# Designing a nanobody against a KA1 domain-containing protein

The target is a KA1 domain-containing protein from Gammaproteobacteria.

Target sequence: MTYTRRMKRIAVLLLLMAFSGGVRSQDVAPEALLGTFEGPLVIGRDSMTLAFTFSMTGGELRAQLFSAAMGIYGMPADSVSVSENAVRIAIPRLDLEFTGRLRLDESGVRVQRIDGDWFQYSEMVPVILLPVDAPSF

Starting nanobody, numbered sequentially rather than by an antibody scheme: QVKLQESGGGLVQPGESLTLSCAVSVRLFFLKSVGWYRQAPGKQREMVASITAYGITNYLDSVKGRFTVSRDNTKNTVKLQMNSLKPEDTAIYYCNARRVRRGESYDYWGQGTQVTVSS

In silico complex, binder last:
């Protein structure tokens, strides 16, 4: 009786998960984001290379910013969070927010691209970040 | 509080060069931009050159090609190289820094340094 009720609840849960294919309610695992992601911030005819390095400490996701143009070599973010398939990074002392949509590889294990929006000084600049072994600068 | 200290002003002849320097009391990456303004007697203060946190520069049309603004992130300094100086460049030159915090803009000014180009 109790065992049968448990099995029915599991089956109902699996059916609900199958029906949610168009809208994702599950967070991307923070482990899929670990490592360094780099790309160009393009402003008019100029560009500067940006990188975020993500790490896990005590179960908490952390990020560090790199930008040679700004003279920044590993500035820790004040907050980092993942919600569904998006990452949000805030560094208020730089007037900076970054939000990115996370694109997973076919296995669903690793993020292969971040489609980001760099918001600073009341301007938003789109930037695509790709995985690299280490910041190139 | 951002403090700005100008140096390098002086008296020169037309066609000569000067380098102005602005020492900044905070790391330059905290500032949206650092720039140079000038004010001649009886005239309004005008922007001469600016450089952003990203290294992007902007110039007054009448100085473009003659003046170059640059920054040194290690020394926390911003310089204005002024070449081919003309009598109309005579003014007090001010360093300005703009900081944005929580969407609000703050301006900081130095004391100014005199540049005189005598004909």
């Amino acid at each position: 009786m109790t065992y049968t009720r448990r099995m029915k609840r599991i089956a109902v849960l699996l059916l609900l998960m199958a029906f949610s294919g168009g809208v994702r309610s599950q967070d991307v695992a923070p482990e899929a984001l670990l490592g360094t992601f780099e790309g160009p911030l393009v402003i008019g005819r100029d560009s500067m290379t940006l990188a975020f390095t993500f790490s896990m400490t005590g179960g908490e996701l952390r990020a560090q910013l790199f930008s040679a143009a700004m003279g920044i070599y590993g500035m820790p973010a004040d907050s980092v969070s993942v919600s569904e398939n998006a990452v949000r990074i805030a560094i208020p002392r730089l007037d900076l927010e970054f939000t990115g949509r996370l694109r997973l590889d076919e296995s669903g294990v690793r993020v292969q691209r971040i489609d980001g929006d760099w918001f600073q000084y009341s301007e938003m600049v789109p930037v695509i970040l790709l995985p690299v072994d280490a910041p190139s600068f | 509080q951002v403090k700005l200290q100008e140096s390098g002003g002086g008296l020169v002849q037309p066609g000569e060069s000067l380098t102005l320097s602005c020492a900044v009391s905070v790391r330059l990456f905290f500032l949206k931009s650092v720039g140079w303004y000038r004010q001649a007697p009886g005239k309004q203060r005008e922007m001469v050159a600016s450089i952003t946190a990203y290294g992007i520069t902007n110039y007054l049309d009448s100085v473009k090609g003659r003046f170059t603004v640059s920054r040194d992130n290690t020394k926390n300094t911003v310089k204005l190289q002024m070449n081919s100086l003309k009598p109309e460049d005579t003014a007090i030159y001010y360093c300005n820094a703009r900081r944005v915090r929580r969407g609000e803009s703050y301006d900081y000014w130095g004391q100014g340094t005199q540049v005189t180009v005598s004909s």

All structures and changes in binding described here are computed predictions, and none has been checked by measurement.

## Binder position 54 and the surrounding interface

Problem 1. Binder Lys32 touches target Tyr121. Binder Tyr54, in CDR2, lies against target Leu41, Ile43, Met48, Met70 and Tyr121 and hydrogen-bonds to Trp118 and Gln120. Is Lys32→Tyr + Tyr54→Phe an upgrade or a downgrade?

Solution. A large predicted downgrade, with no reliable pose, so the starting design remains the incumbent, the best so far. Losing the Tyr54 hydroxyl may matter, but either mutation could be responsible.

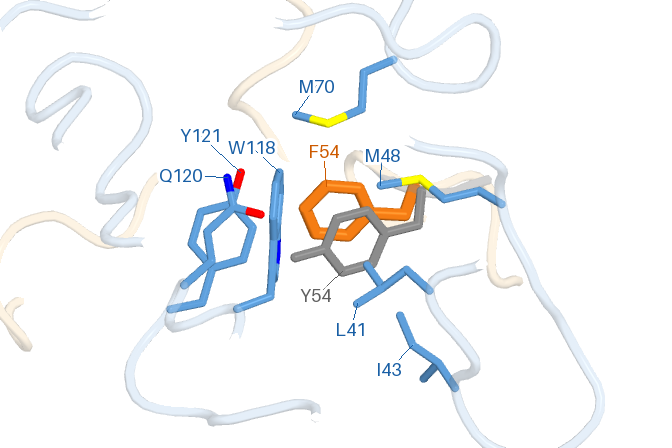
Tyr54→Phe overlaid on the incumbent's pose, with the old side chain gray, the new one orange, and target residues, including Trp118 and Gln120, blue. The close-ups each come from a single predicted structure, whose polar contacts are dashed; some don't hold up in repeat predictions, and the text doesn't count them.

Problem 2. Binder Phe29, in CDR1, rests on target Met70, Ile72 and Met75; Val100, in CDR3, meets target Asp95 and Tyr121. What is the verdict on Phe29→Tyr + Val100→Phe?

Solution. Strongly detrimental to predicted binding, and no convincing complex emerges. A hydroxyl may suit the hydrophobic patch poorly, or the new ring at 100 may crowd its neighbours.

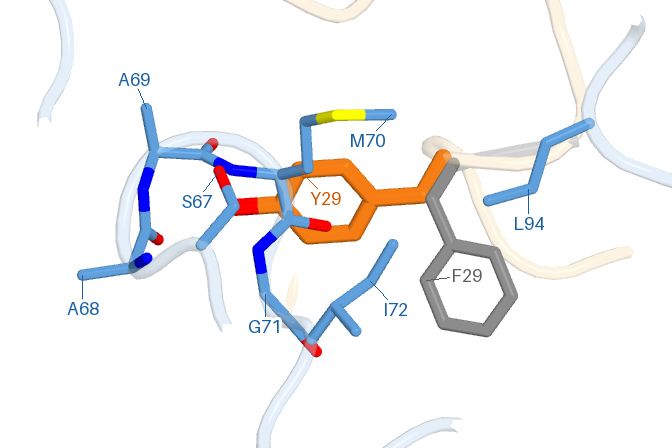
Phe29→Tyr overlaid near target Met70, Ile72 and Leu94.

Problem 3. Binder Lys32, Tyr54 and Val100 all touch target Tyr121. Would Lys32→Ile + Tyr54→Leu + Val100→Phe cost the binder its grip?

Solution. Yes, its predicted grip loosens sharply, and its placement becomes uncertain. Purely hydrophobic replacements plausibly serve this partly polar surface badly.

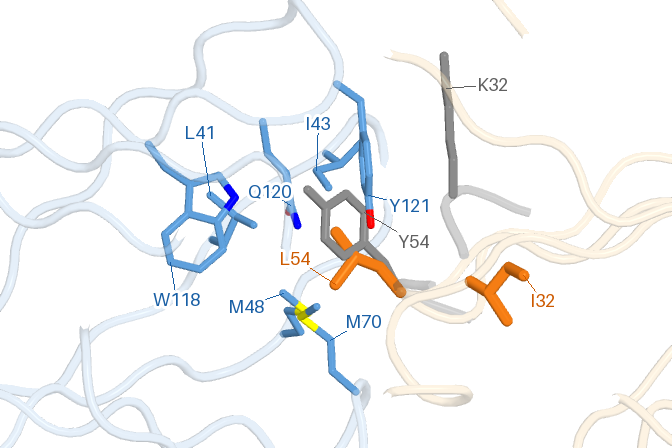
Tyr54→Leu + Lys32→Ile overlaid near target Trp118, Gln120 and Tyr121.

Problem 4. Binder Tyr54 and Ile56 share target Ile43, and Ile56 also reaches target Asp46. Should Tyr54→Leu + Ile56→Leu leave binding intact, or change it?

Solution. Change it, much for the worse in the prediction, which offers no dependable pose. Leucine lacks tyrosine's ring and hydrogen-bonding group, a possible cause.

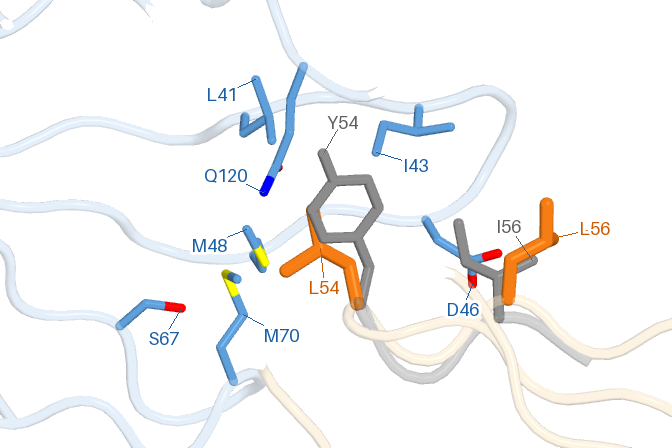
Tyr54→Leu + Ile56→Leu overlaid near target Ile43, Asp46 and Met48.

Problem 5. Binder Phe29 and Tyr54 contact target Met70, while binder Ala53 touches target Tyr121. How does Phe29→Val + Ala53→Tyr + Tyr54→Asn affect the thermodynamic favourability of binding?

Solution. Computed favourability falls steeply, and the new contacts cannot be trusted. Removing two well-packed rings probably hurts, as might the added bulk at 53.

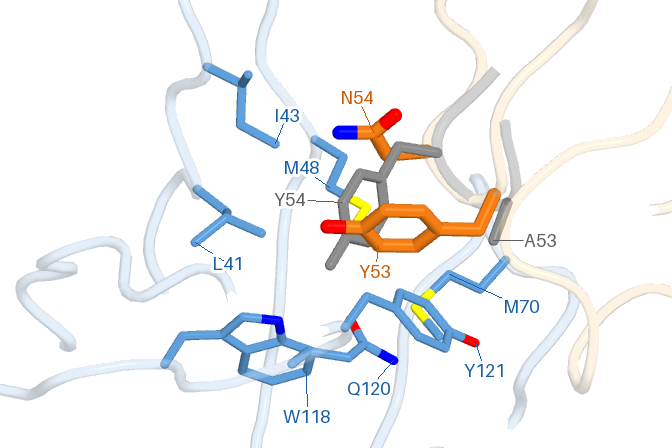
Tyr54→Asn + Ala53→Tyr beside target Met70, Gln120 and Tyr121.

Problem 6. Binder Ile56 leans on target Ile43 and Asp46. Does the Ile56→Val variant bind more tightly or more loosely than the incumbent?

Solution. Far more loosely, by prediction, with no settled pose. Valine is only one carbon smaller, suggesting that isoleucine's reach matters.

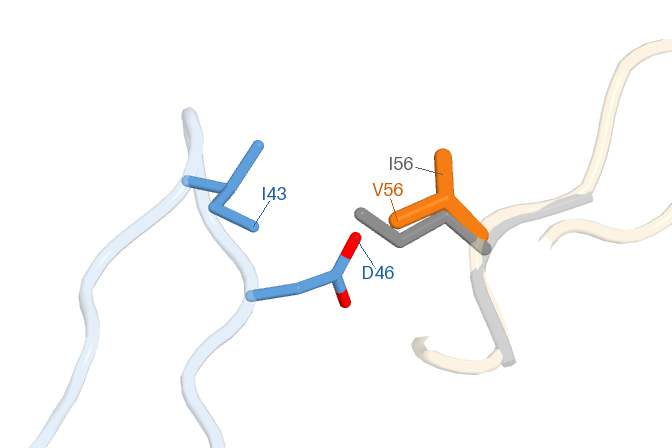
Ile56→Val overlaid near target Ile43 and Asp46.

## The CDR1 edge

Problem 7. Binder Phe30 lies against target Arg93. Is Phe30→Met an upgrade or a downgrade?

Solution. Neither; it is a predicted sideways move, and the incumbent stays. The pose shifts, bringing Met30 onto target Met70 and Leu94 and binder Arg27 onto target Met70. Binder Phe29 leaves its patch for target Ile43 and Met48, so gains and losses apparently cancel.

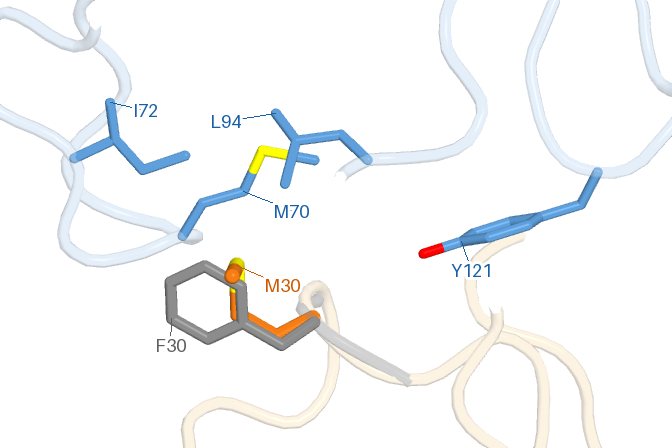
Phe30→Met near target Met70 and Leu94, with the old binder overlaid on the new pose.

Problem 8. Binder Phe30 and Lys32 touch target Arg93 and Tyr121, respectively. What is the verdict on Phe30→Tyr + Lys32→Met?

Solution. Highly detrimental in the model, leaving no credible pose. Methionine keeps a long chain but drops lysine's charge, which may matter, though the new hydroxyl at 30 could also contribute.

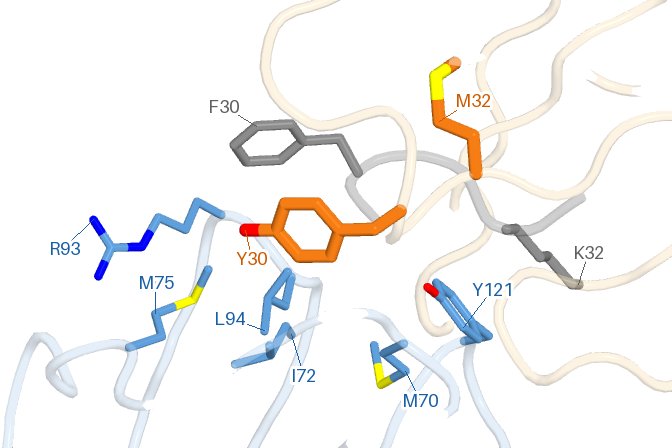
Phe30→Tyr + Lys32→Met overlaid near target Arg93 and Tyr121.

## CDR3 and its neighbouring loops

Problem 9. Binder Gly103 only grazes target Asp95. Would the Gly103→Asn variant lose grip?

Solution. Yes, its expected grip loosens greatly, and it cannot be placed with confidence. So faint a contact does not explain this; perhaps the loop needs glycine's flexibility.

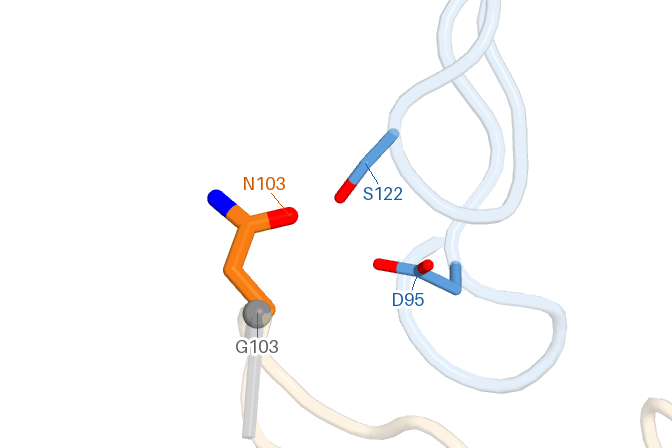
Gly103→Asn overlaid near target Asp95 and Ser122.

Problem 10. Binder Arg98 has no consistent target contact, and binder Arg102 just brushes target Asp95. Should Arg98→Glu + Arg102→Ser leave binding intact, or change it?

Solution. Change it for the better, by prediction, making this the incumbent. Ser102 forms a backbone-to-backbone hydrogen bond with target Pro92, the binder's Gly103 backbone bonds to target Asp95, and binder Phe30 gains target Met75. Binder Tyr54 and Ile56 lose target Leu41 and Asp46, respectively. Since the new bonds use the binder's backbone, the pair may help by reseating CDR3.

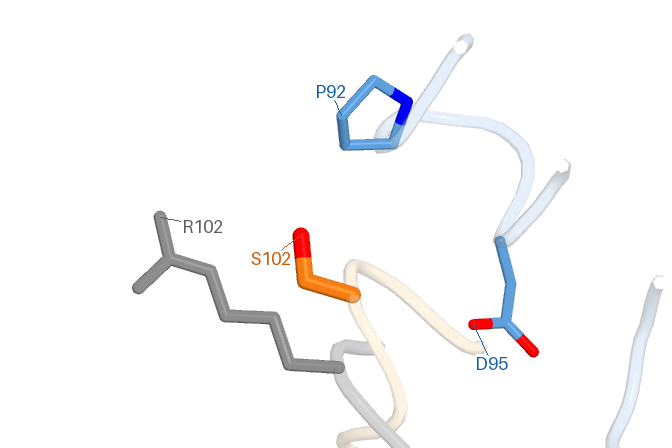
Arg102→Ser beside target Pro92 and Asp95.

Problem 11. Binder Phe30 now touches target Met75, Arg93 and Leu94; Tyr54 hydrogen-bonds to target Trp118 and Gln120; Val100 meets target Asp95 and Tyr121. How does Phe30→Glu + Tyr54→His + Val100→Gln affect the favourability of binding?

Solution. Computed favourability goes up, and all three mutations carry forward. His54 keeps a bond to target Gln120 while nestling among Leu41, Ile43, Met48, Met70 and Trp118. Gln100 hydrogen-bonds to target Ser122 and the Tyr121 backbone, whereas Glu30 makes little contact. Binder Arg101 bonds to the target's Pro92 backbone as the previous trial's new hydrogen bonds disappear. Glutamine's polar reach is a plausible benefit, but no mutation can be credited alone.

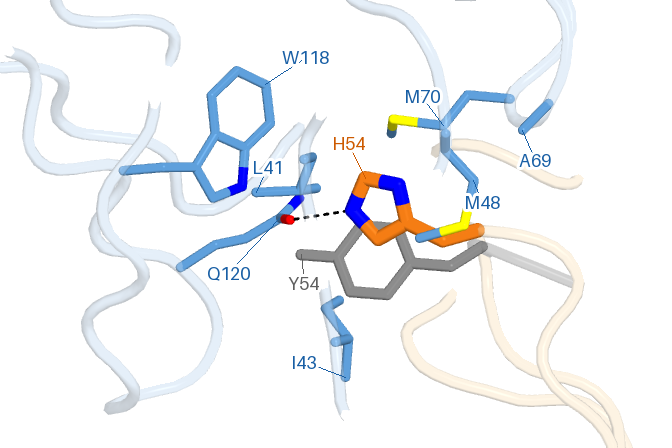
Tyr54→His among target Leu41, Met48, Trp118 and Gln120.

## Around target Tyr121 and Met70

Problem 12. Binder Lys32 still rests on target Tyr121. Does the Lys32→Ile variant bind more tightly or more loosely than the incumbent?

Solution. Much more loosely in the prediction, without a trustworthy pose. Tyrosine, methionine and isoleucine here all accompany losses, suggesting a preference for a flexible, positively charged chain.

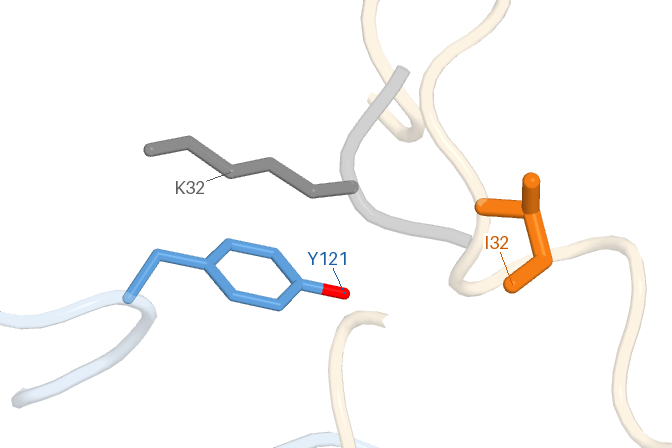
Lys32→Ile overlaid near target Tyr121.

Problem 13. Binder His54 bonds to target Gln120 within a hydrophobic pocket, Ile56 touches target Ile43, Asp46 and Met48, and Gly103 skims target Ser122. Is His54→Asn + Ile56→Lys + Gly103→Tyr an upgrade or a downgrade?

Solution. A large predicted downgrade. Asn54 retains only target Ile43 and Met48, and Lys56 hardly engages. Tyr103 finds target Lys8 and Ile10, but binder Gln100 and Arg101 lose their bonds to the target backbone at Tyr121 and Pro92. The losses probably outweigh the new contacts.

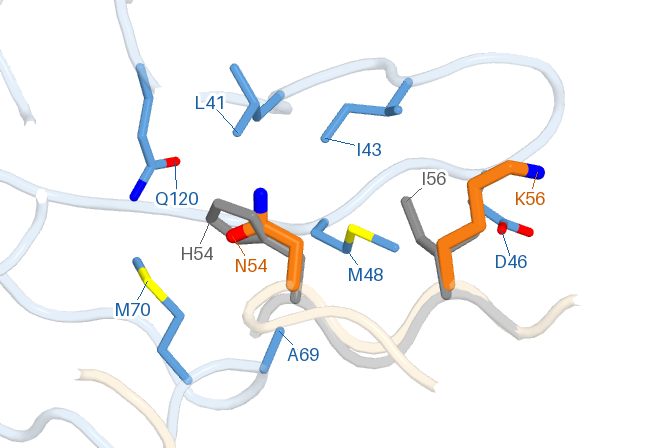
His54→Asn + Ile56→Lys near target Ile43, Asp46 and Met48, with the old binder overlaid on the new pose.

Problem 14. Binder Ala53 scarcely reaches target Ala69, Met70 and Tyr121. What is the verdict on Ala53→Val?

Solution. Beneficial to predicted binding, and the variant becomes the incumbent. Val53 settles against target Met70, probably filling a small hydrophobic gap without displacing its neighbours.

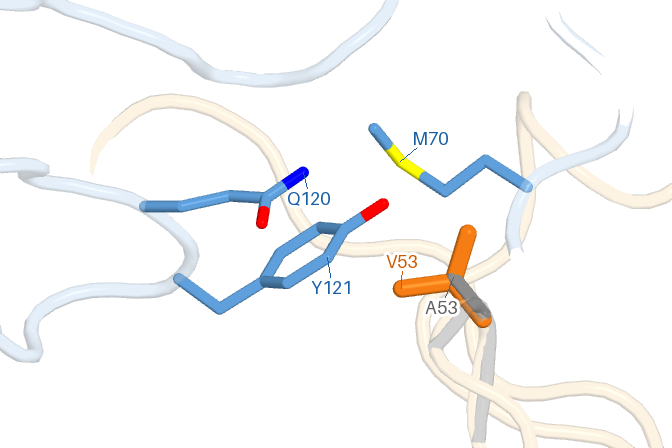
Ala53→Val beside target Met70, Gln120 and Tyr121.

Problem 15. Binder Phe29 sits among target Met70, Ile72, Met75 and Leu94. Would the Phe29→Asp variant lose grip?

Solution. Yes, its modelled grip loosens drastically, and no clear pose remains. A short, charged side chain is probably costly to bury in this nonpolar patch.

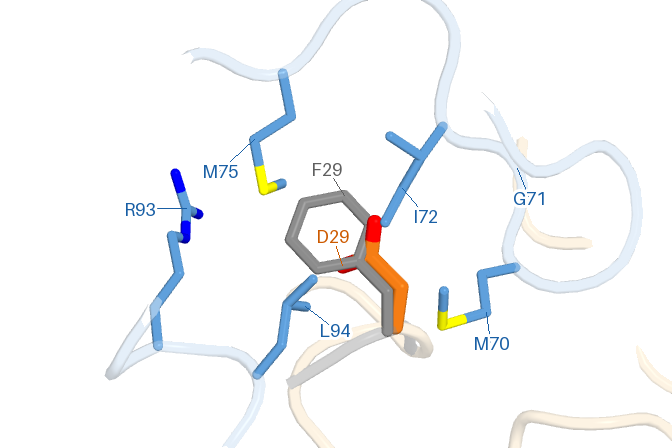
Phe29→Asp overlaid near target Met70, Ile72, Met75 and Leu94.

Problem 16. With binder Phe29 on that same patch, should Phe29→Glu leave binding intact, or change it?

Solution. Change it, with a large predicted loss. Glu29 keeps only target Ile72 and Leu94. Binder framework residue Asn73 moves its hydrogen bond from the target's Ala69 backbone to that of Met70 and loses target Gly71. A longer acid apparently cannot replace the hydrophobic ring either.

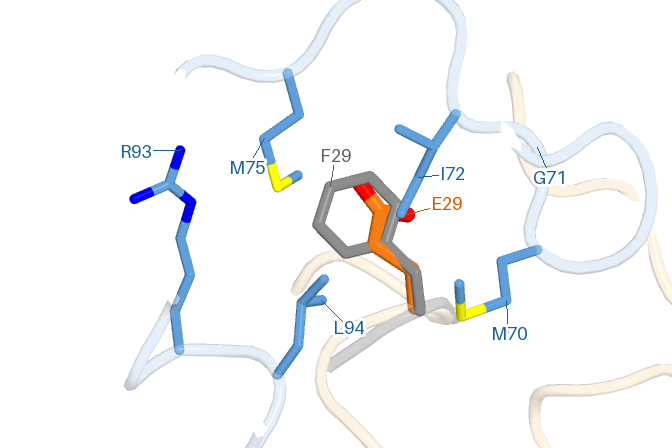
Phe29→Glu among target Met70, Ile72, Met75 and Leu94.

Problem 17. Binder Val53 touches target Met70, His54 bonds to target Gln120, and Arg101 bonds to the target backbone at Pro92 and Arg93 while touching Asp95. How does Val53→Phe + His54→Met + Arg101→His affect the favourability of binding?

Solution. Computed favourability drops sharply. In a shifted pose, Phe53 spreads over target Met48, Met70, Gln120 and Tyr121, while Met54 meets target Ile43, Ser47 and Met48 without a hydrogen bond. His101 retains only target Pro92, and binder Ile56 loses target Ile43. The bulky ring may push CDR2 aside, though the three effects cannot be separated.

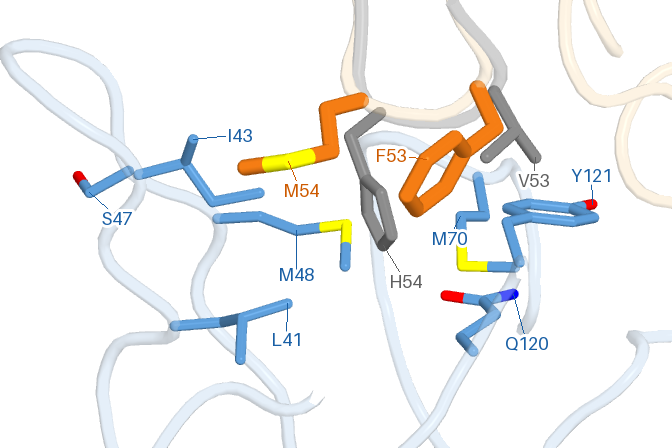
His54→Met + Val53→Phe near target Met48, Met70 and Gln120.

## The whole interface

The best design comes from trial 14 and is predicted to bind far better than the start. It carries Phe30→Glu + Ala53→Val + Tyr54→His + Arg98→Glu + Val100→Gln + Arg102→Ser.

Final sequence: QVKLQESGGGLVQPGESLTLSCAVSVRLFELKSVGWYRQAPGKQREMVASITVHGITNYLDSVKGRFTVSRDNTKNTVKLQMNSLKPEDTAIYYCNAERQRSGESYDYWGQGTQVTVSS

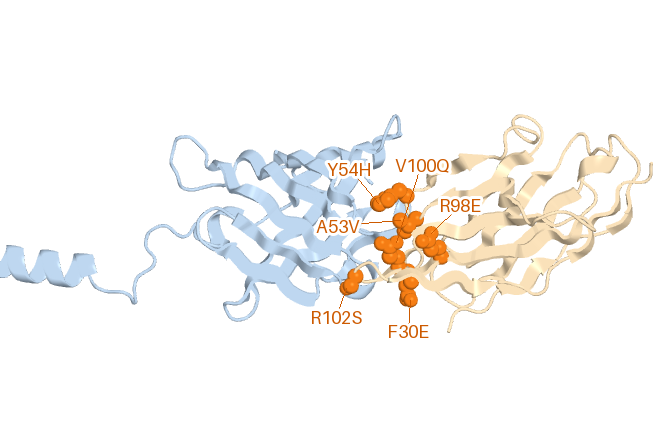
The final complex, with the target pale blue, the binder pale orange and the mutated side chains as orange spheres.

The predictions favour closely fitted hydrophobic side chains on the binder: phenylalanine at 29 for the target's Met70, Ile72, Met75 and Leu94 patch, valine at 53 against target Met70, and isoleucine at 56 against target Ile43. Binder position 54 appears to need a ring that both packs and hydrogen-bonds to target Gln120, as histidine and tyrosine do.

Around this core, they favour polar binder residues: Lys32 against target Tyr121, Gln100 bonding to target Tyr121 and Ser122, and Arg101 and Ser102 along target Pro92 to Asp95. Framework Arg71 and Asn73 hold the target's Ala69 backbone.

Single mutations argue against an acid at binder position 29, isoleucine at 32, valine at 56 and asparagine in place of Gly103. Large rings at 53 or 100 and purely hydrophobic side chains at 54 also look unfavourable, though that evidence comes only from combined mutations.